User: The target is a DUF433 domain-containing protein, with this sequence: MARRSCYAEAVEETMTDQSLLERITAQAEIMDGKPVVRGTRLTVPFLLGLLAHGATVDEILEEYEGLTREDIQACLLFASRSLEQTSFLPSVREAI

The starting antibody Fv, numbered sequentially along each chain, is: VH: EVQLLESGGDLIQPGGSLRLSCAASGVTIKGRFMSWVRQAPGKGLEWVSIIYKDDDTYYADSVKGRFTISRDNSKNTLYLQMHSLRAEDTAVYYCARGLAPFVLHVWGKGTTVTVSS VL: DIVMTQSPSFLSASVGDRVTITCRASQGNDFLTAWYQQKPGKAPKLLIQAADIRRSGVPSRFSGSGSGTEFTLTISSLQPEDFATYYCQQGYSGLGTFGQGTKVEIK

Folding the sequences together gives this model.
Amino acid sequence: MARRSCYAEAVEETMTDQSLLERITAQAEIMDGKPVVRGTRLTVPFLLGLLAHGATVDEILEEYEGLTREDIQACLLFASRSLEQTSFLPSVREAI
Amino acid sequence: EVQLLESGGDLIQPGGSLRLSCAASGVTIKGRFMSWVRQAPGKGLEWVSIIYKDDDTYYADSVKGRFTISRDNSKNTLYLQMHSLRAEDTAVYYCARGLAPFVLHVWGKGTTVTVSS
Amino acid sequence: DIVMTQSPSFLSASVGDRVTITCRASQGNDFLTAWYQQKPGKAPKLLIQAADIRRSGVPSRFSGSGSGTEFTLTISSLQPEDFATYYCQQGYSGLGTFGQGTKVEIK
């Protein structure tokens, strides 16, 4: 009982993070290799830019049919992981 | 489905006043970026005014001091109050909505204002 | 104060041609750029935002590129239904500015 419970929690946490990051892809043929939500041409910087200008997650999901809350979470997680390795490399654009 | 419907366009003499309305359906306008854009006959698009999510307002120089953008959240309606109208204000006036400032995802059909003596 | 220059003001092209329309802004933010299509008697329609993000339902022959100070709209293979006027837009410091428009005629 306790061993199954501990194993299930560890597997769930690992699978959740892995499944979120797998939602982000970068292929040279799509948006010049910029990170996008898989199956779309919506870039991680674009979706985060919507949040930065005050859009809520629900407003984004209403506007972009086919996106999920997990897709937005994946954008945030991807950006978080990338910032640990980088500060203002060429992929970052100047804000207003 | 989000729809914007403008009304209140009319024929009016120079110096007159007019209030345009934009009724929204399918979404609330509270906490949204809403804009007025106009187009004179045979001319290009001209941004007129924007109300930000936090109700801050901005105006093109050509209308500052004469036009006021506002909204009534209880009626889900955007307004453009126009005073001291001039012949050059003659245009179709569009209401528009976006998730970010100035980028206009949804447009109304427009309402026509004609200022003529 | 944004100075916007959209070029060309007018172009005539054949079905299947590649068409490029350019907008230059004296100041700009990539995120607040947009391209609109307007057909006679209709409201404008958003095609591209944030320099290169195509709006859902817009045909893949439309693409955008560039920056907040120089950005382009490309139609890779012009179709008869693409007869329209195209406008760029830039937002900066609480001001929105449209380009003067490009009227596209199909030969």
């Amino acid at each position: 009982m306790a061993r199954r419970s501990c194993y299930a929690e560890a597997v769930e946490e690992t699978m959740t993070d892995q499944s979120l990051l797998e939602r982000i892809t970068a292929q040279a043929e799509i948006m010049d290799g910029k990170p996008v939500v898989r199956g779309t041409r919506l870039t991680v910087p674009f979706l985060l830019g919507l949040l930065a200008h005050g859009a809520t997650v629900d407003e984004i999901l209403e506007e972009y049919e086919g996106l999920t809350r997990e897709d937005i979470q994946a954008c945030l997680l991807f950006a978080s992981r990338s910032l640990e390795q980088t500060s203002f490399l060429p992929s970052v654009r100047e804000a207003i | 489905e989000v729809q914007l419907l403008e009304s209140g366009g009319d024929l009016i003499q120079p110096g007159g006043s007019l209030r345009l309305s934009c009724a929204a359906s399918g979404v609330t306008i509270k906490g949204r970026f809403m804009s007025w854009v106009r187009q004179a006959p045979g001319k290009g698009l001209e941004w007129v005014s924007i109300i930000y999510k936090d109700d801050d307002t901005y105006y093109a120089d050509s209308v500052k001091g004469r036009f006021t953008i506002s909204r009534d959240n209880s009626k889900n309606t955007l307004y453009l109050q126009m005073h001291s109208l001039r012949a050059e204000d003659t245009a179709v006036y569009y209401c528009a909505r976006g998730l970010a400032p100035f980028v206009l995802h949804v447009w109304g059909k427009g309402t026509t204002v004609t200022v003529s003596s | 104060d944004i100075v916007m220059t959209q070029s060309p003001s007018f172009l005539s092209a054949s079905v299947g041609d590649r068409v490029t329309i350019t907008c230059r802004a004296s100041q700009g933010n990539d995120f607040l750029t947009a391209w609109y299509q307007q057909k006679p008697g209709k409201a404008p329609k958003l095609l591209i935002q944030a320099a290169d993000i195509r709006r859902s339902g817009v045909p893949s022959r439309f693409s955008g590129s560039g920056s907040g100070t120089e950005f382009t709209l490309t139609i890779s293979s012009l179709q008869p239904e693409d007869f329209a006027t195209y406008y760029c837009q830039q937002g900066y410091s609480g001001l929105g500015t449209f380009g003067q428009g490009t009227k596209v005629e199909i030969k």

Expert: Every structure and outcome here is a computed prediction, with no experiment behind it.

User: The first round makes light F31I, D52Y and I53L. Is the effect on affinity enhancing, neutral or detrimental?

Expert: Strongly detrimental, as predicted, with no reliable pose. In the parent sequence, light F31 lies against target F46, G49, L50 and H53, light I53 also meets F46, and light D52 touches target M31 and forms a salt bridge with K34. Losing both an aromatic ring and a charge pair could explain the drop.

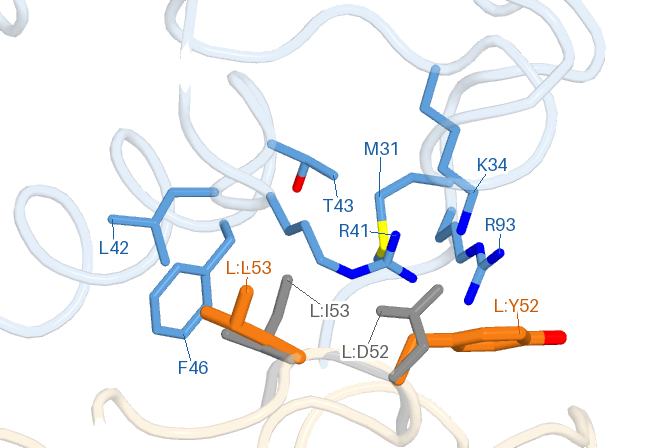
Light I53L and D52Y overlaid on the parent's pose near target M31, K34 and F46, with old side chains gray, new ones orange and target residues blue. Dashes in these pictures mark polar contacts in a single prediction; only those that persist from model to model count as bonds in the text.

User: Is binding preserved, improved or reduced following heavy L99E and light N29M?

Expert: Predicted binding is sharply reduced, and the complex is uncertain. Heavy L99 nestles among target L50, E59, I60 and E63, so glutamate probably brings repulsion where a hydrophobic side chain fits. Light N29 has no stable contact to lose.

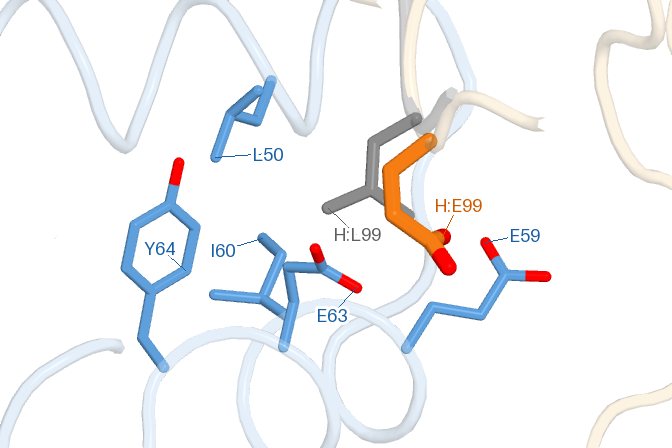
Heavy L99E overlaid on the parent's pose beside target L50, E59, I60 and E63.

User: If heavy K53R with light N29F and R54Q were the only differences, would binding remain the same?

Expert: Yes, roughly, in the prediction. Arginine keeps heavy K53's salt bridge to target E59 and hydrogen bond to the G54 backbone. Light Q54 removes a positive charge near target R41, and light F29 finds no partner. Heavy H105 loses its hydrogen bond to target E63. The parent sequence stays.

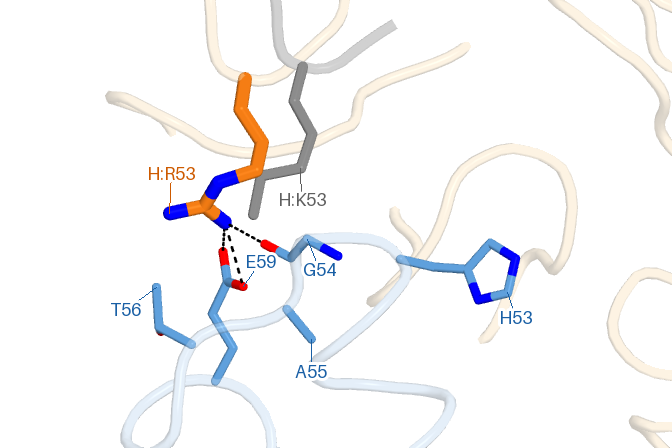
Heavy K53R with target G54 and E59.

User: Do heavy A100R with light D30G and I53T compromise recognition?

Expert: Yes, predicted recognition suffers badly, leaving no dependable pose. Heavy A100 only grazes target H53, and arginine may be hard to accommodate there. Threonine offers target F46 less hydrophobic surface than light I53 does. Light D30 has no lasting contact.

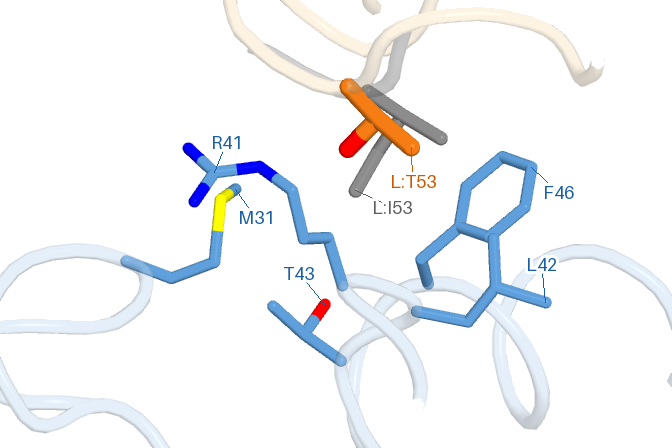
Light I53T overlaid on the parent's pose near target F46.

User: Is this binder improved by heavy L99G with light F31V and I53V?

Expert: It appears not; modelled binding worsens greatly and the pose is unresolved. Each substitution shrinks a side chain covering target F46 or L50, so lost hydrophobic packing is the likely cause.

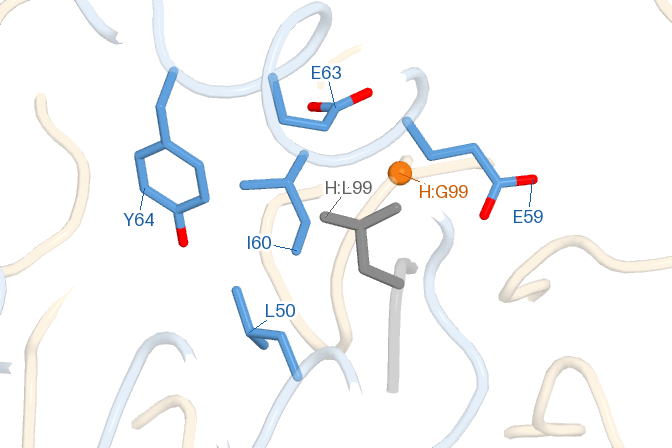
Heavy L99G among target L50, E59, I60 and E63.

User: How would you classify heavy F33Y with light F31I and R54K?

Expert: As highly detrimental to predicted affinity, without a trustworthy pose. Heavy F33 only skims target H53, and lysine retains the positive charge near target R41. That makes the loss of light F31's broad ring the main suspect.

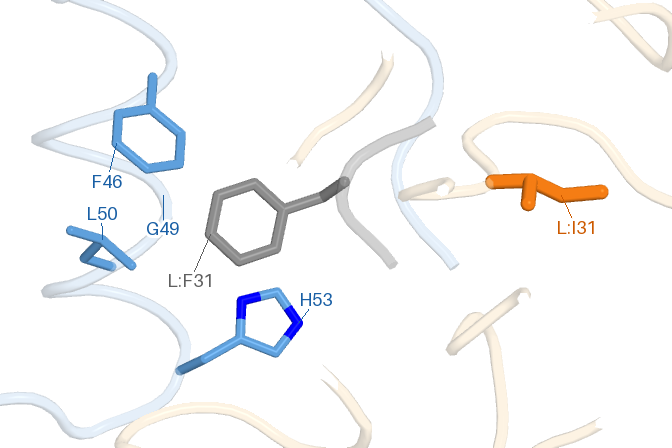
Light F31I overlaid on the parent's pose against target F46, G49, L50 and H53.

User: What happens to binding following heavy R97L and light Y92R?

Expert: It is predicted to fall steeply, with no convincing complex. Leucine cannot replace heavy R97's salt bridge to target E63. Light Y92 makes no steady contact, though replacing it could disturb its loop.

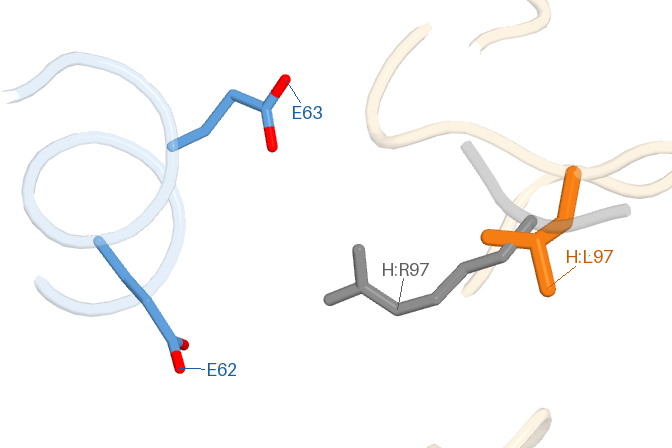
Heavy R97L near target E62 and E63.

User: With only heavy I29L and A100I, would binding remain the same?

Expert: No, it is expected to increase, and this becomes the parent sequence. Heavy I100 packs against target L50 and H53, where alanine hardly reached, and light L32 now meets H53 too. This seems to outweigh lost packing of heavy L99 on target L50 and heavy K53 on G54, and light Q49's lost hydrogen bond to Y64. Heavy position 29 stays off the interface, so its share is unclear.

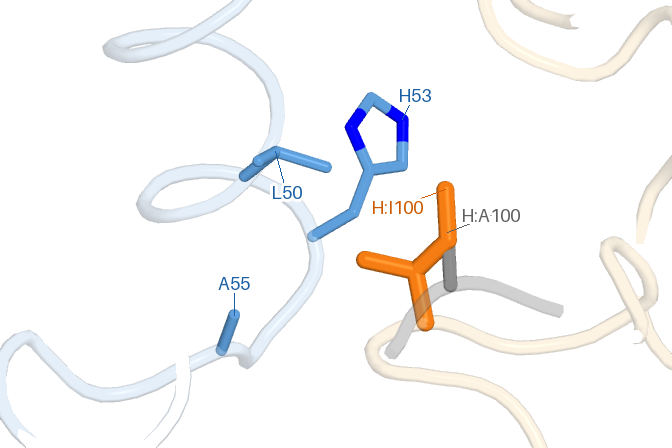
Heavy A100I beside target L50, H53 and A55.

User: Do heavy L99Y with light F31Y and D52F compromise recognition?

Expert: Yes, severely in the prediction, and no pose is well supported. Tyrosine may crowd heavy L99's place against target E59 and E63, or add an awkward hydroxyl to light F31's patch. Light F52 also gives up the salt bridge to target K34.

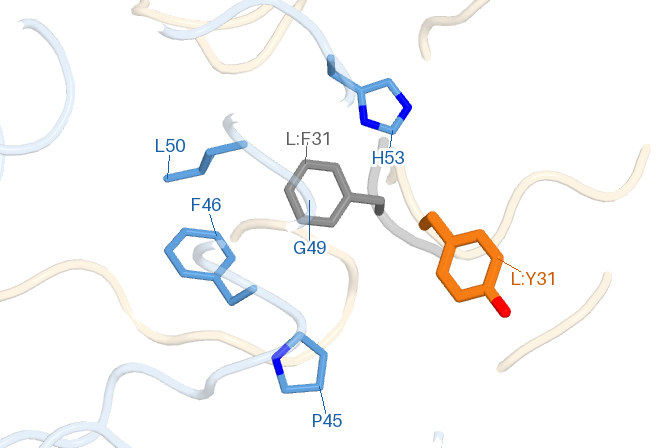
Light F31Y overlaid on the parent's pose by target F46, G49, L50 and H53.

User: Is the binder improved by heavy G31S with light N29R and F31R?

Expert: It appears not; predicted binding worsens. Light R31 loses the ring's packing across target F46, G49, L50 and H53, probably the main cost. Light R29 loses a glancing contact with H53, while heavy S31, like glycine, just brushes target E59. Light Q49 regains its hydrogen bond to target Y64, and heavy H105 loses its bond to E63.

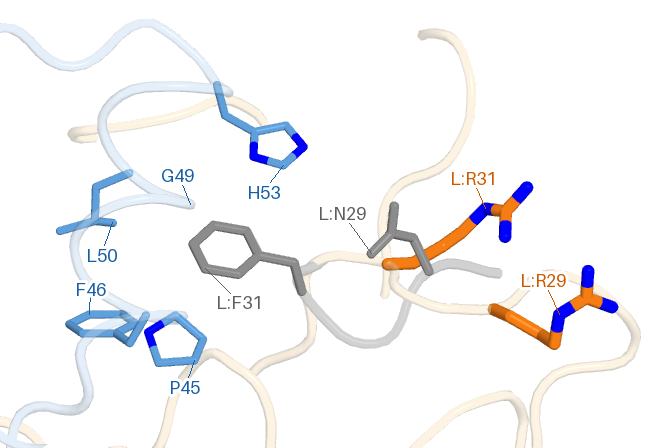
Light F31R and N29R near target F46, L50 and H53.

User: Are light N29R and L32H enhancing, neutral or detrimental?

Expert: About neutral for predicted affinity, so neither is kept. Light H32 preserves leucine's packing on target H53 and adds a hydrogen bond, while light R29 again loses touch. Heavy R97 gains a salt bridge to target E62, and light Q49 and heavy H105 change as in the previous round. N29R being tolerated here points further toward F31R there.

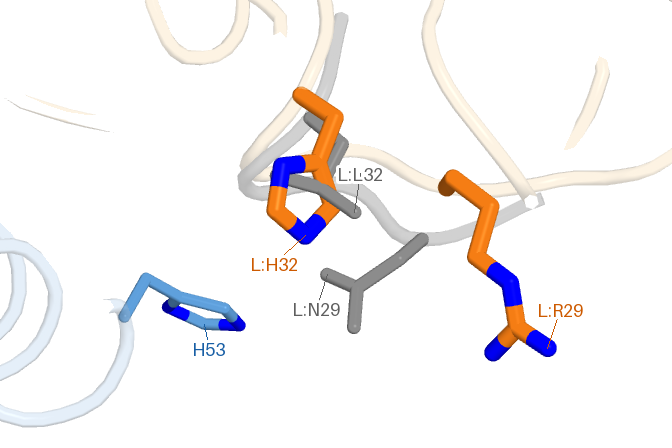
Light L32H and N29R around target H53.

User: Is binding preserved, improved or reduced following light F31R and D52L?

Expert: Greatly reduced, by prediction, with no credible pose. This drop exceeds that of the earlier F31R variant, suggesting that light D52's salt bridge to target K34 matters alongside the ring's packing.

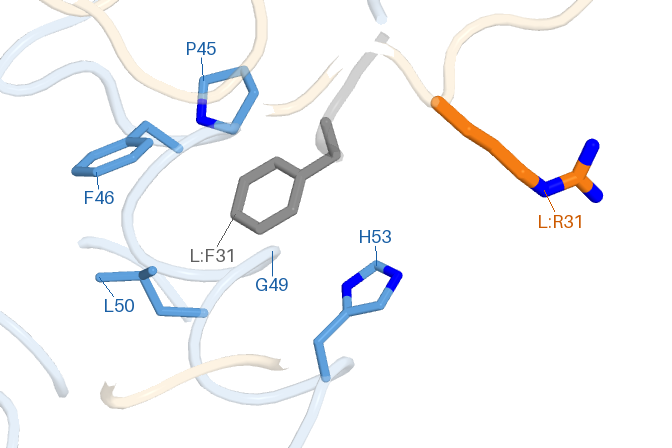
Light F31R overlaid on the parent's pose at target F46, G49, L50 and H53.

User: Would binding stay the same with heavy F33N and K53Q plus light R54E?

Expert: No, computed binding decreases heavily and the placement is uncertain. Heavy F33 now rests on target G54, and asparagine is smaller and polar. Heavy Q53 cannot form the salt bridge to target E59. Any attraction between light E54 and target R41 seems insufficient to compensate.

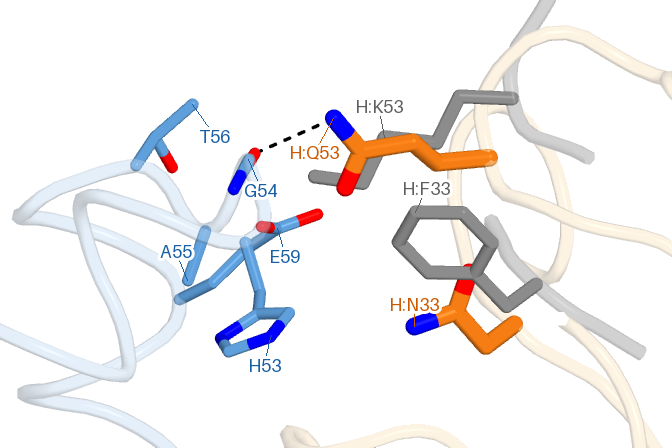
Heavy K53Q and F33N near target H53, G54 and E59.

User: Do heavy H105T with light N29D and D30S compromise recognition?

Expert: No, predicted recognition improves, and all are carried forward. Light D29 turns a faint contact with target H53 into a hydrogen bond, and heavy L99 regains packing on target L50 and I60. Heavy T105 only grazes target E63, which histidine packed against and hydrogen-bonded, and light S30 stays uninvolved. The smaller threonine may let the heavy loop settle.

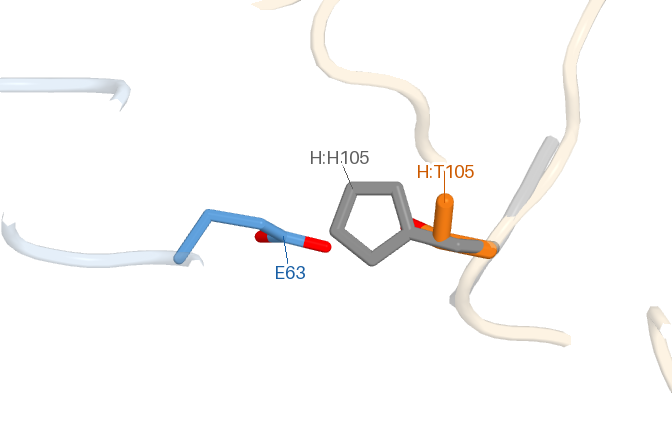
Heavy H105T beside target E63.

User: Is the binder improved by heavy F33H, D56Q and L104M?

Expert: It appears so in the prediction, giving a new parent sequence. None of the new residues holds a steady target contact, so the cause is unclear. Heavy R32 gains a salt bridge to target E63 while losing packing on E59, and heavy I100 no longer packs against target H53.

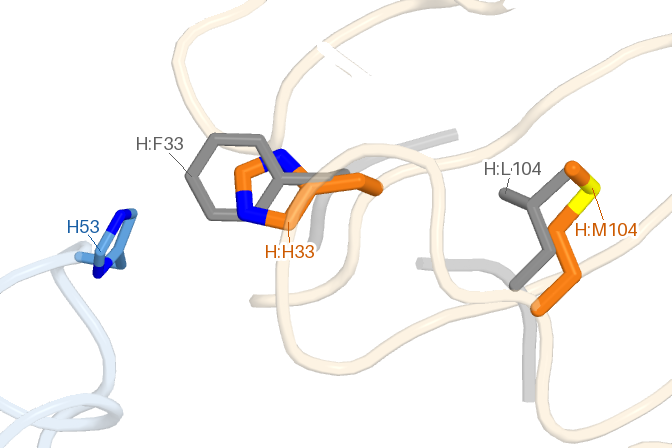
Heavy F33H and L104M with target H53.

User: How would you classify heavy R32T and light L32Y?

Expert: As very detrimental to predicted affinity. Threonine loses heavy R32's salt bridges to target E62 and E63 and its hydrogen bond to the E59 backbone, the likeliest cause. Light Y32 keeps the packing on target H53 and adds a hydrogen bond, but light D29 loses its own.

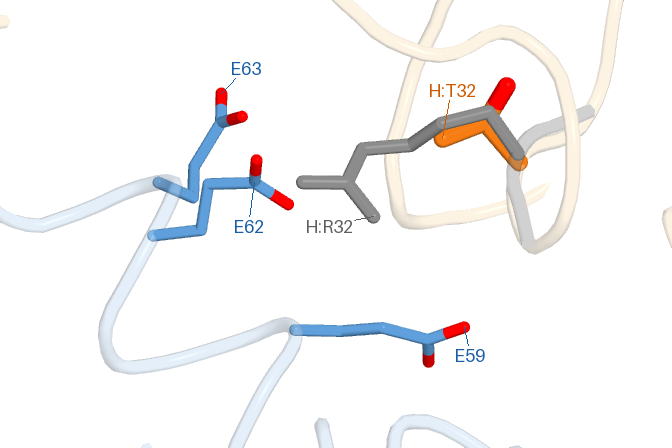
Heavy R32T near target E59, E62 and E63.

User: Which design is best overall?

Expert: The one combining heavy I29L, F33H, D56Q, A100I, L104M and H105T with light N29D and D30S. It has a confident modelled interface and is predicted to bind far better than the start.

Its sequence is: VH: EVQLLESGGDLIQPGGSLRLSCAASGVTLKGRHMSWVRQAPGKGLEWVSIIYKDDQTYYADSVKGRFTISRDNSKNTLYLQMHSLRAEDTAVYYCARGLIPFVMTVWGKGTTVTVSS VL: DIVMTQSPSFLSASVGDRVTITCRASQGDSFLTAWYQQKPGKAPKLLIQAADIRRSGVPSRFSGSGSGTEFTLTISSLQPEDFATYYCQQGYSGLGTFGQGTKVEIK

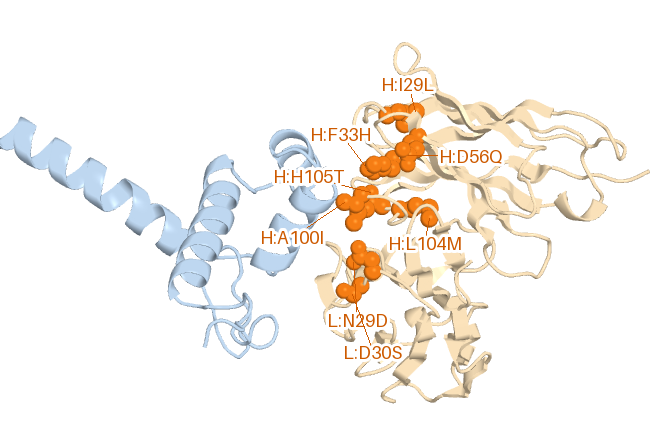
The final complex, with the target pale blue, the binder pale orange and side chains changed from the start as orange spheres.

User: What does this target want from a binder?

Expert: The predictions favor hydrophobic cover over target F46 and L50: phenylalanine at light 31, leucine at heavy 99, and isoleucine at heavy 100 and light 53. They favor positive side chains at heavy 32, 53 and 97 and light 55, facing target E59, E62 and E63. In the best design, light D52 pairs with target K34, light D29 hydrogen-bonds to H53, and heavy T105 now does so to E63.

They disfavor shrinking or charging the hydrophobic anchors, replacing them with tyrosine, or removing those salt bridges. Because substitutions always come in groups, each single-position preference remains an inference.